The target is the polymerase nucleotidyl transferase domain-containing protein from Spirochaetes bacterium GWF1_51_8.

Target sequence (possibly a single domain): MDKKTLISLGELKKRYLPEGFSIIGVFGSFARGQETEKSDIDILYEVDEKFLNKYTGLDAYVRLDKIRLEIRRSIHRNIDLVNKNSLRKSGKKNILSETVYVE

Starting nanobody, numbered sequentially along the chain: QVQLVESGGGLVQAGGSLRLSCAASGFTSSNYYVAWYRQAPGKEREWVAAIYIGSGSTKYADSVKGRFTISRDNAKNTVYLQMNSLKPEDTAVYYCYVMNVRNYWGQGTQVTVSA

Structure prediction before any mutation:
Amino acid sequence: MDKKTLISLGELKKRYLPEGFSIIGVFGSFARGQETEKSDIDILYEVDEKFLNKYTGLDAYVRLDKIRLEIRRSIHRNIDLVNKNSLRKSGKKNILSETVYVE
Amino acid sequence: QVQLVESGGGLVQAGGSLRLSCAASGFTSSNYYVAWYRQAPGKEREWVAAIYIGSGSTKYADSVKGRFTISRDNAKNTVYLQMNSLKPEDTAVYYCYVMNVRNYWGQGTQVTVSA
């Protein structure tokens, strides 16, 4: 995985933490080193009580979608955002085992 | 296997109307976020309108508010975008986008608005 991309994601992580959105890491083809020029970046995220108190229902999805676009613009690749807490048990184990964590 | 199929695009004169459809299959959930995006040549994809299937709540970009209406038919698992008073600047490929646990994109449908 490109180290410039990880650094950029680390900066973006700091940007969104005050509103309760946390980039955890990258999984999928980018984490496995199997990405192509056209591959999306699979980003694992979570949200906390601060985010959930501010954004409810449709507004939460609209804000998440806007964050996805902002990340895409910053790193110049399409983004697939996945909520850690929405994963099923078996899928969660597989995703967590391959995740490259962002600090 | 999750699939999104857009339809209803075409060529229309300015001031005309089109209705886009996004048929969703392979989902087991009845509650998810659907958005329409559009992309004109040389530009980035632009968010147009969204609906949350559970509540039916809707939101629109300022550029289309009052002209476009997003709606749903839950029996058919289909979301519609009614586009009225079309302008040449509405010319774009329109994409259906779904967010639930994962994110899904359709392949797009072309809308061309001639002066």

Every structure and outcome here is a computed prediction, and none rests on a binding measurement.

## Design 1

With the starting nanobody as the working design, what is the binding consequence of Y97→I?

Result: A large predicted decline, so the change is dropped. In CDR3, Y97 packs against target D65 and R68 and hydrogen-bonds to R68. The variant cannot be placed on the target with confidence, perhaps because isoleucine lacks tyrosine's reach and hydroxyl.

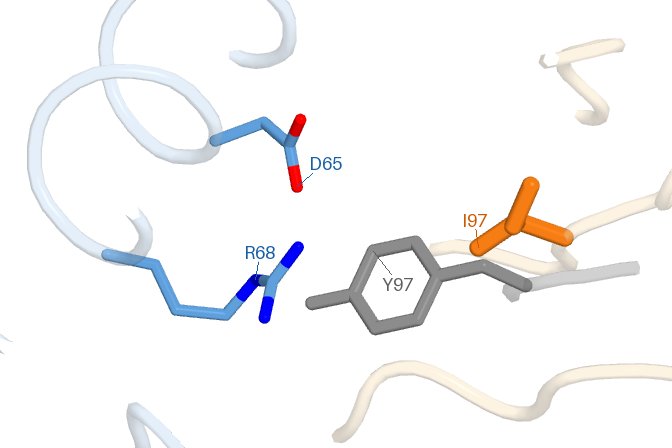
Y97→I beside target D65 and R68, with the old side chain gray, the new one orange and target residues blue. In every panel, a dashed line is a polar contact in that particular model; some don't hold up in repeat predictions, and the text doesn't count them.

## Design 2

Does Y32→R reduce the binder's hold on the target?

Result: No, the predicted hold becomes firmer, and R32 joins the working design. Neither tyrosine nor arginine makes steady target contact from this CDR1 position, but neighboring N31 gains a hydrogen bond to target Y61. The benefit may be indirect, through the loop's shape.

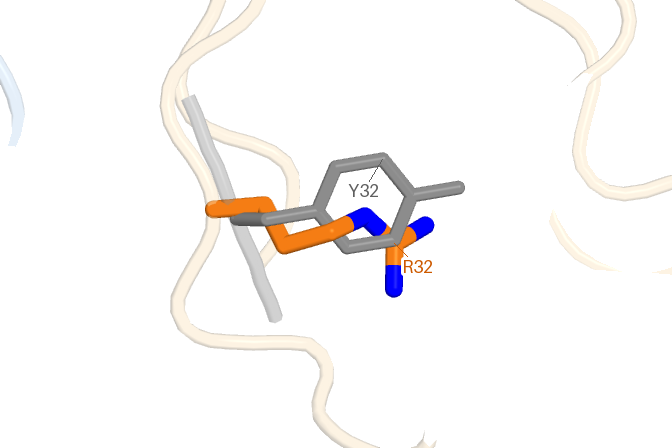
Y32→R, with no target residue near enough to draw.

## Design 3

If built, would a variant with N31→W and Y33→F beat the working design?

Result: Probably not; it is predicted to fall far short and is set aside. In CDR1, N31 hydrogen-bonds to target Y61, while Y33 packs against target L58, Y61, V62 and D65 and hydrogen-bonds to D65. No reliable binding position emerges. Tryptophan's bulk or phenylalanine's missing hydroxyl could be responsible.

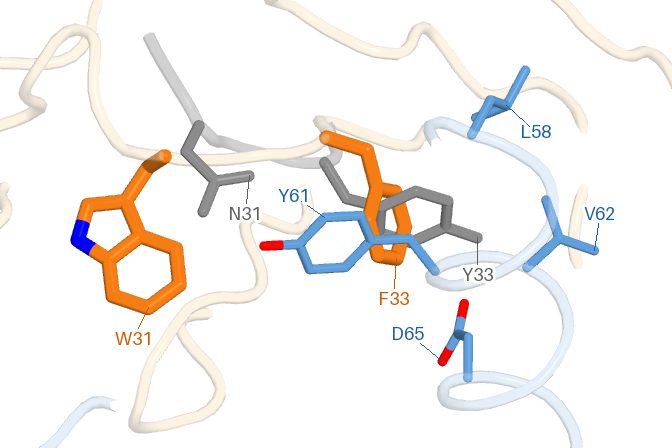
N31→W and Y33→F laid onto the earlier design's pose, with target L58, Y61, V62 and D65.

## Design 4

After Y33→M and A50→D, does binding go down?

Result: Yes, predicted binding drops steeply, and neither change is kept. The variant's placement is uncertain. Methionine lacks the ring and hydroxyl that Y33 presents to the target helix, and aspartate puts a charge in CDR2 where A50 grazes hydrophobic target L58. Either could hurt.

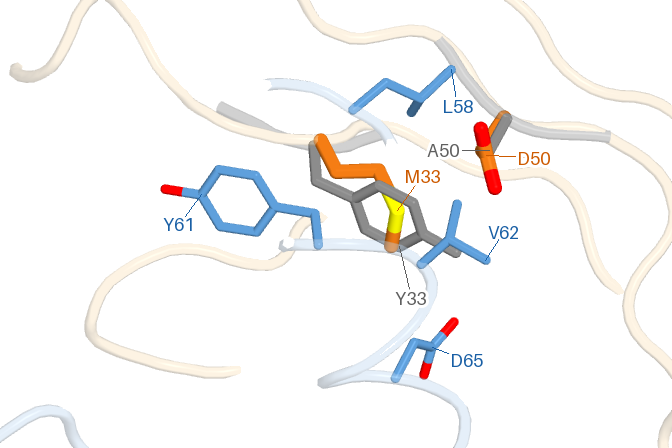
Y33→M and A50→D laid onto the earlier design's pose, with target L58, Y61, V62 and D65.

## Design 5

Does R102→P make a better or a worse binder?

Result: A much worse one by prediction, so R102 stays. This CDR3 arginine forms salt bridges with target D42 and D80 and packs against target V82. Proline removes the charge and constrains the backbone, which may be why no convincing complex is found.

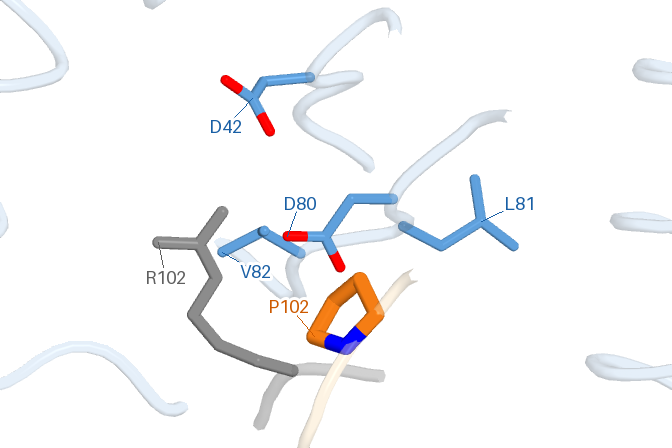
R102→P laid onto the earlier design's pose, with target D42, D80, L81 and V82.

## Design 6

What is the binding consequence of I51→L with Y97→Q?

Result: A large computed decline, and both are dropped. I51 in CDR2 only brushes target L58, whereas Y97 engages target D65 and R68. The variant has no dependable placement. Glutamine can hydrogen-bond but has no ring, making it the likelier cause, though the pair is not separated.

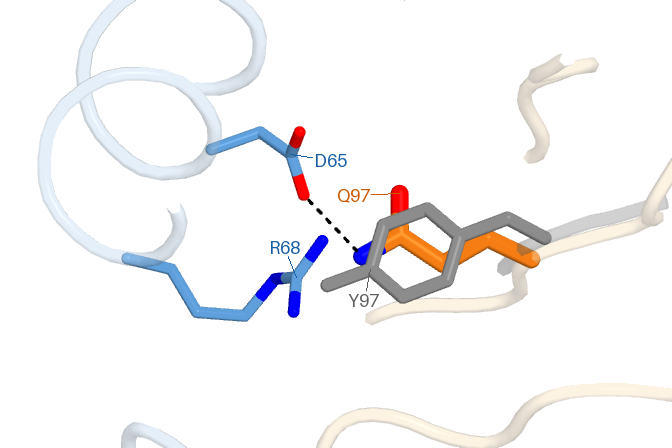
Y97→Q with target D65 and R68.

## Design 7

Does N103→S loosen the binder's hold?

Result: No, the predicted hold becomes much firmer, and S103 enters the working design. Serine keeps this CDR3 position's backbone hydrogen bond to target D80 but gives up asparagine's packing on D80 and its bond to the target L81 backbone. Y97 also stops packing on target D65.

In exchange, V101 gains a backbone-to-backbone hydrogen bond with target N83, and N31 adds packing and a backbone hydrogen bond to target Y61. The smaller side chain may let the loops settle more closely.

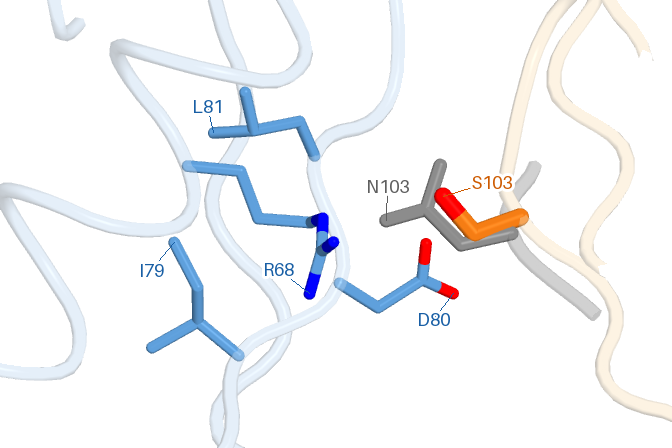
N103→S with target R68, I79, D80 and L81.

## Design 8

Would a variant carrying R32→L and R102→F beat the working design?

Result: Probably not; its predicted binding is far weaker, and it is discarded. R32 lightly touches target Y61, while L32 has no steady contact, and N31 loses its contacts with Y61. F102 packs against target V82 and I95 but cannot form the salt bridges to D42 and D80. These losses seem to outweigh the added packing and a new salt bridge from binder K59 to target D59.

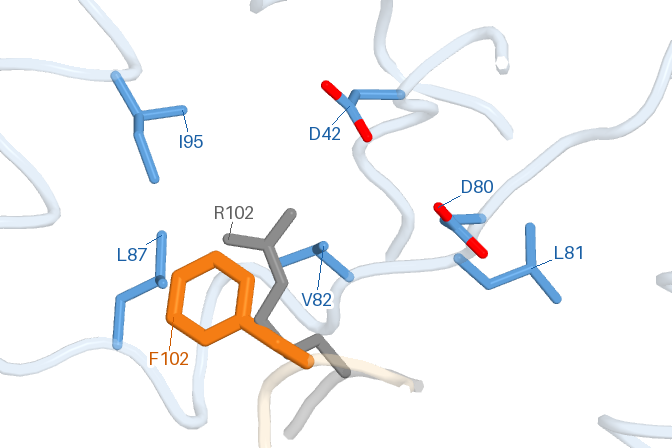
R102→F with target D42, D80, L81, V82, L87 and I95.

## Design 9

Does binding go down after Y52→H?

Result: Yes, sharply in the prediction, so Y52 remains. This CDR2 tyrosine lies against target G57, L58 and Y61. With histidine, the model finds no trustworthy arrangement. A smaller, more polar ring probably suits this largely hydrophobic patch less well.

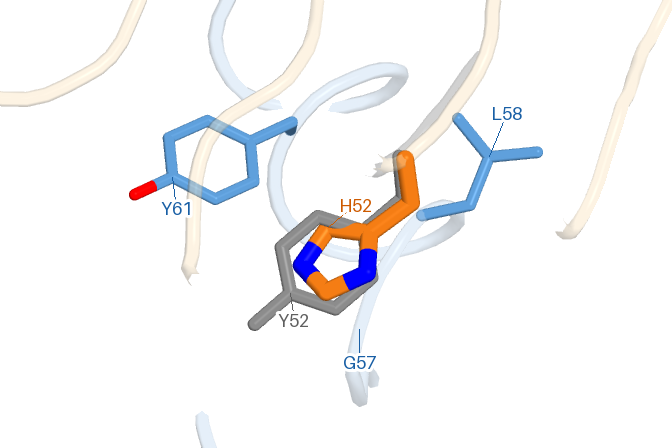
Y52→H laid onto the earlier design's pose, with target G57, L58 and Y61.

## Design 10

Is the binder better or worse with I53→Q?

Result: Far worse by prediction, and I53 is retained. Neither side chain contacts the target steadily from this CDR2 position. N31 loses its contacts with target Y61, although K59 gains a salt bridge to target D59 and Y97 regains packing on target D65. Isoleucine may support the neighboring loop, but direct contacts do not explain the drop.

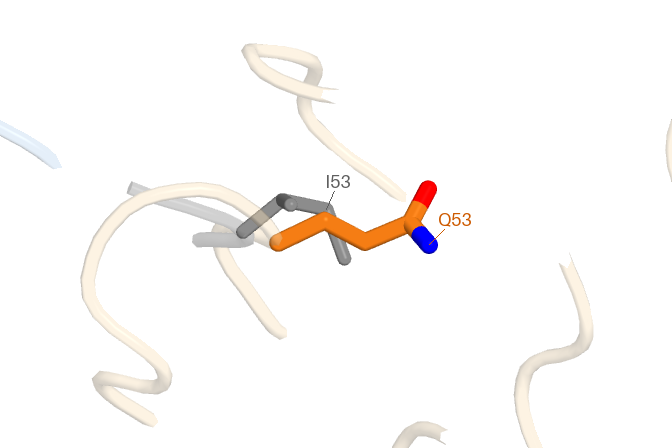
I53→Q, with no target residue close enough to show.

## Design 11

What is the binding consequence of S103→D?

Result: A large predicted decline, so serine stays. The S103 backbone hydrogen-bonds to target D80, whereas the variant settles into no clear position. Aspartate would bring a negative charge beside that acidic residue, so repulsion is plausible.

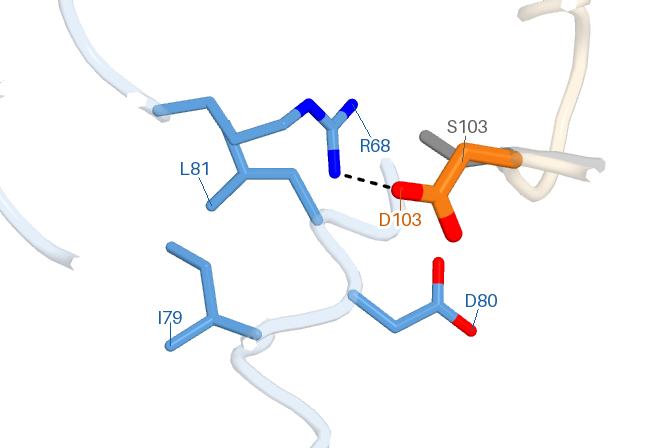
S103→D with target R68, I79, D80 and L81.

## Design 12

Do N31→K and S103→K together reduce the binder's hold?

Result: Yes, the modelled hold is greatly reduced, and neither is kept. N31 bonds to target Y61 and S103 to target D80, but the double lysine variant cannot be positioned reliably. Lysine might complement D80, yet it is long and would also lie near positive target R68. The change at 31 could equally be the cause.

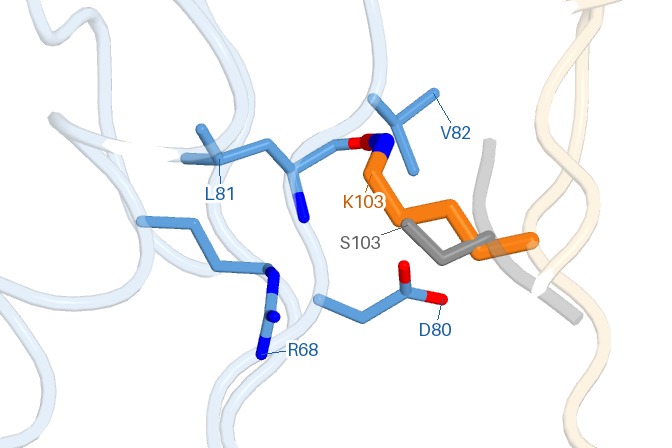
S103→K with target R68, D80, L81 and V82.

## Design 13

If built, would a variant with V34→T and S55→D beat the working design?

Result: Most likely, yes; predicted binding improves, and both changes are carried forward. Neither position 34 in CDR1 nor 55 in CDR2 makes steady target contact before or after. N31 loses its packing on target Y61 but keeps its hydrogen bonds. The contacts do not explain the gain, and neither change can be credited alone.

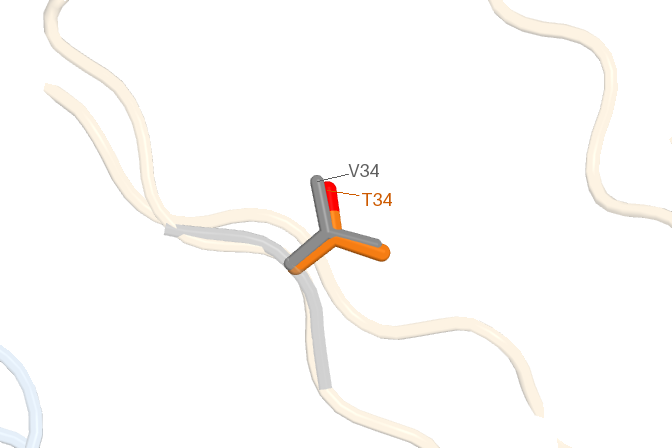
V34→T, with no target residue within drawing range.

## Design 14

After Y52→R and R102→Q, does binding go down?

Result: Yes, predicted binding falls a long way, and the working design stands. R52 still packs against target G57, L58 and Y61. Neutral Q102 loses the salt bridges to target D42 and D80 and only skims D80, L81 and V82, while S103 gains a hydrogen bond to D80. The lost charge pairing is a likely cause, though R52 may contribute.

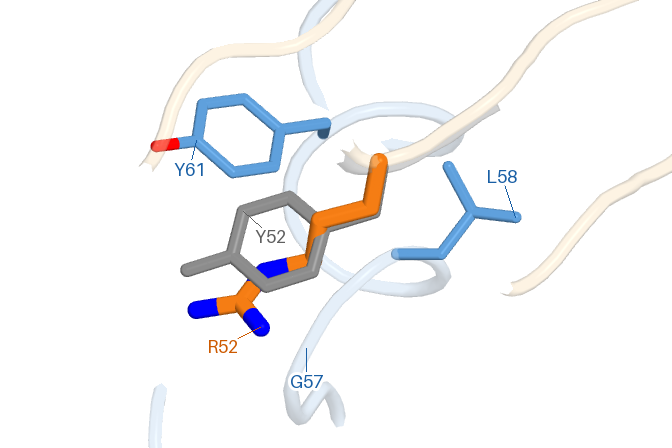
Y52→R with target G57, L58 and Y61.

## Design 15

Does Y33→L give a better or a worse binder?

Result: A far worse one as computed, so tyrosine stays. The variant has no credible placement. Leucine is hydrophobic, but it cannot hydrogen-bond to target D65 and probably covers L58, Y61 and V62 less well. Made alone, this change shows that Y33 itself matters.

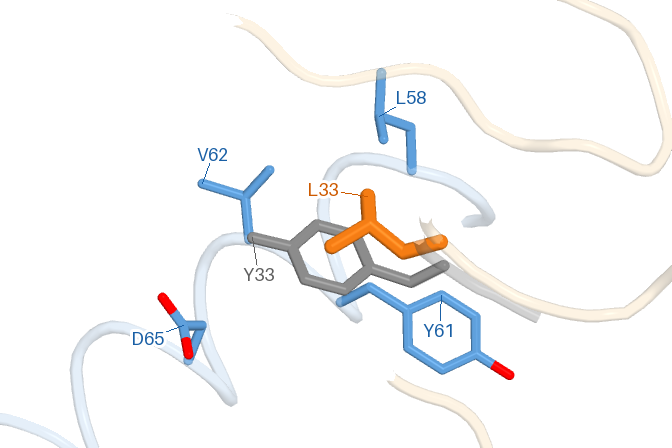
Y33→L with target L58, Y61, V62 and D65.

## Design 16

What is the binding consequence of M99→K?

Result: A predicted decline, so M99 is kept. This CDR3 methionine packs against target Y61, L64 and D65. Of these, lysine keeps only Y61, while forming a salt bridge with target D80 and a hydrogen bond to the L81 backbone. S103 gains a bond to D80, but V101 loses its backbone bond to target N83. The new polar contacts apparently do not repay these losses.

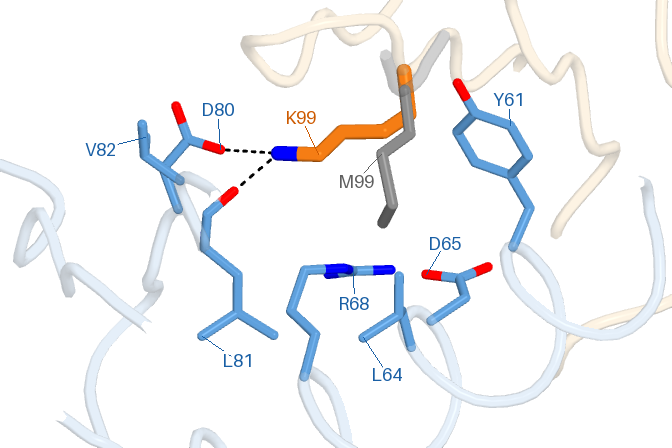
M99→K with target Y61, L64, D65, R68, D80, L81 and V82.

## Design 17

Do Y33→V and S57→W weaken the binder's hold?

Result: Yes, the predicted hold is much weaker, and both are dropped. The variant's position is unresolved. Valine lacks Y33's ring and its hydroxyl for target D65, while tryptophan may crowd the spot where S57 in CDR2 rests on target L58. Their effects cannot be told apart.

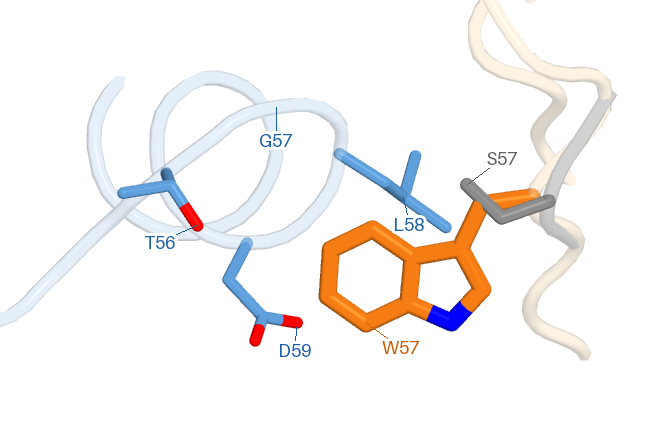
S57→W laid onto the earlier design's pose, with target T56, G57, L58 and D59.

## Design 18

Would a variant with I51→K and T58→E beat the working design?

Result: Probably not; it is expected to fall far short and is not adopted. Both CDR2 positions make only glancing contact with target L58, before and after. N31 loses its hydrogen bonds to target Y61, and K59 its packing on target V62. The new charges may disturb the loops indirectly.

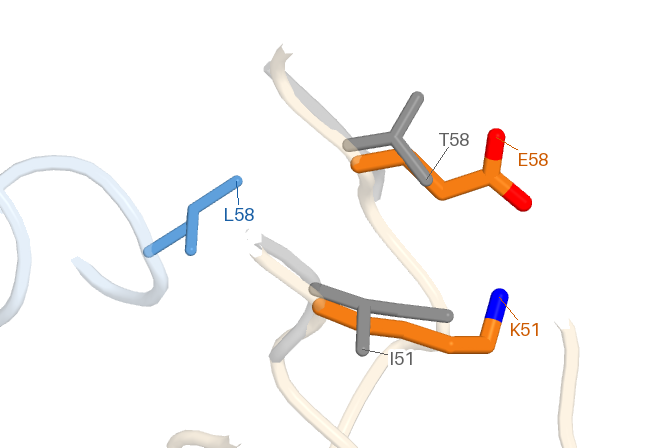
I51→K and T58→E with target L58.

## What this target wants

The best design is design 13, which carries Y32→R, V34→T, S55→D and N103→S. It is predicted to bind far better than the starting nanobody, and its interface is modelled with confidence.

Final sequence: QVQLVESGGGLVQAGGSLRLSCAASGFTSSNRYTAWYRQAPGKEREWVAAIYIGDGSTKYADSVKGRFTISRDNAKNTVYLQMNSLKPEDTAVYYCYVMNVRSYWGQGTQVTVSA

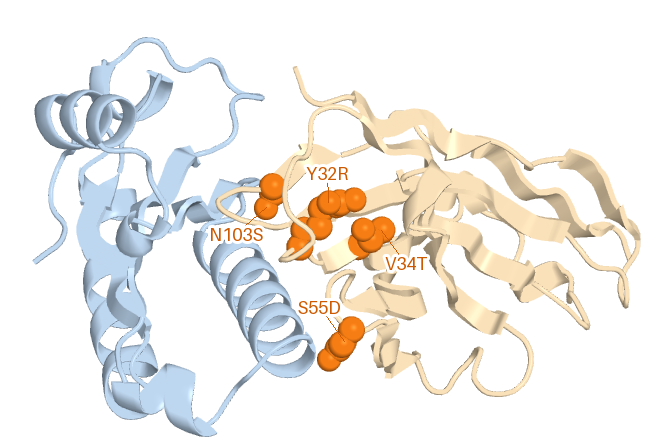
The whole final complex, with the target pale blue, the binder pale orange and side chains that differ from the start as orange spheres.

Along the target helix from L58 to L69, the predictions favor aromatic and hydrophobic side chains, several with a hydrogen-bonding tip. Binder Y33 covers target L58, Y61 and V62 and bonds to D65, Y52 covers G57, L58 and Y61, and Y97 engages R68. Uncharged M99 packs against target Y61, L64 and D65. Framework Y37, never varied, bonds to target D65 and R68. Binder N31 bonds to target Y61, contacts that vanish in several weaker designs.

At the target's strands, the predictions favor arginine at binder position 102, paired with D42 and D80. A small, neutral serine does best among the residues tried at 103, with V101 bonding to the target N83 backbone.

They argue against replacing the interface tyrosines, removing the charge at 102, or adding charge at 99 or 103. Positions with little direct contact also matter: R32 and the T34/D55 pair improve predicted binding, while glutamine at 53 sharply reduces it.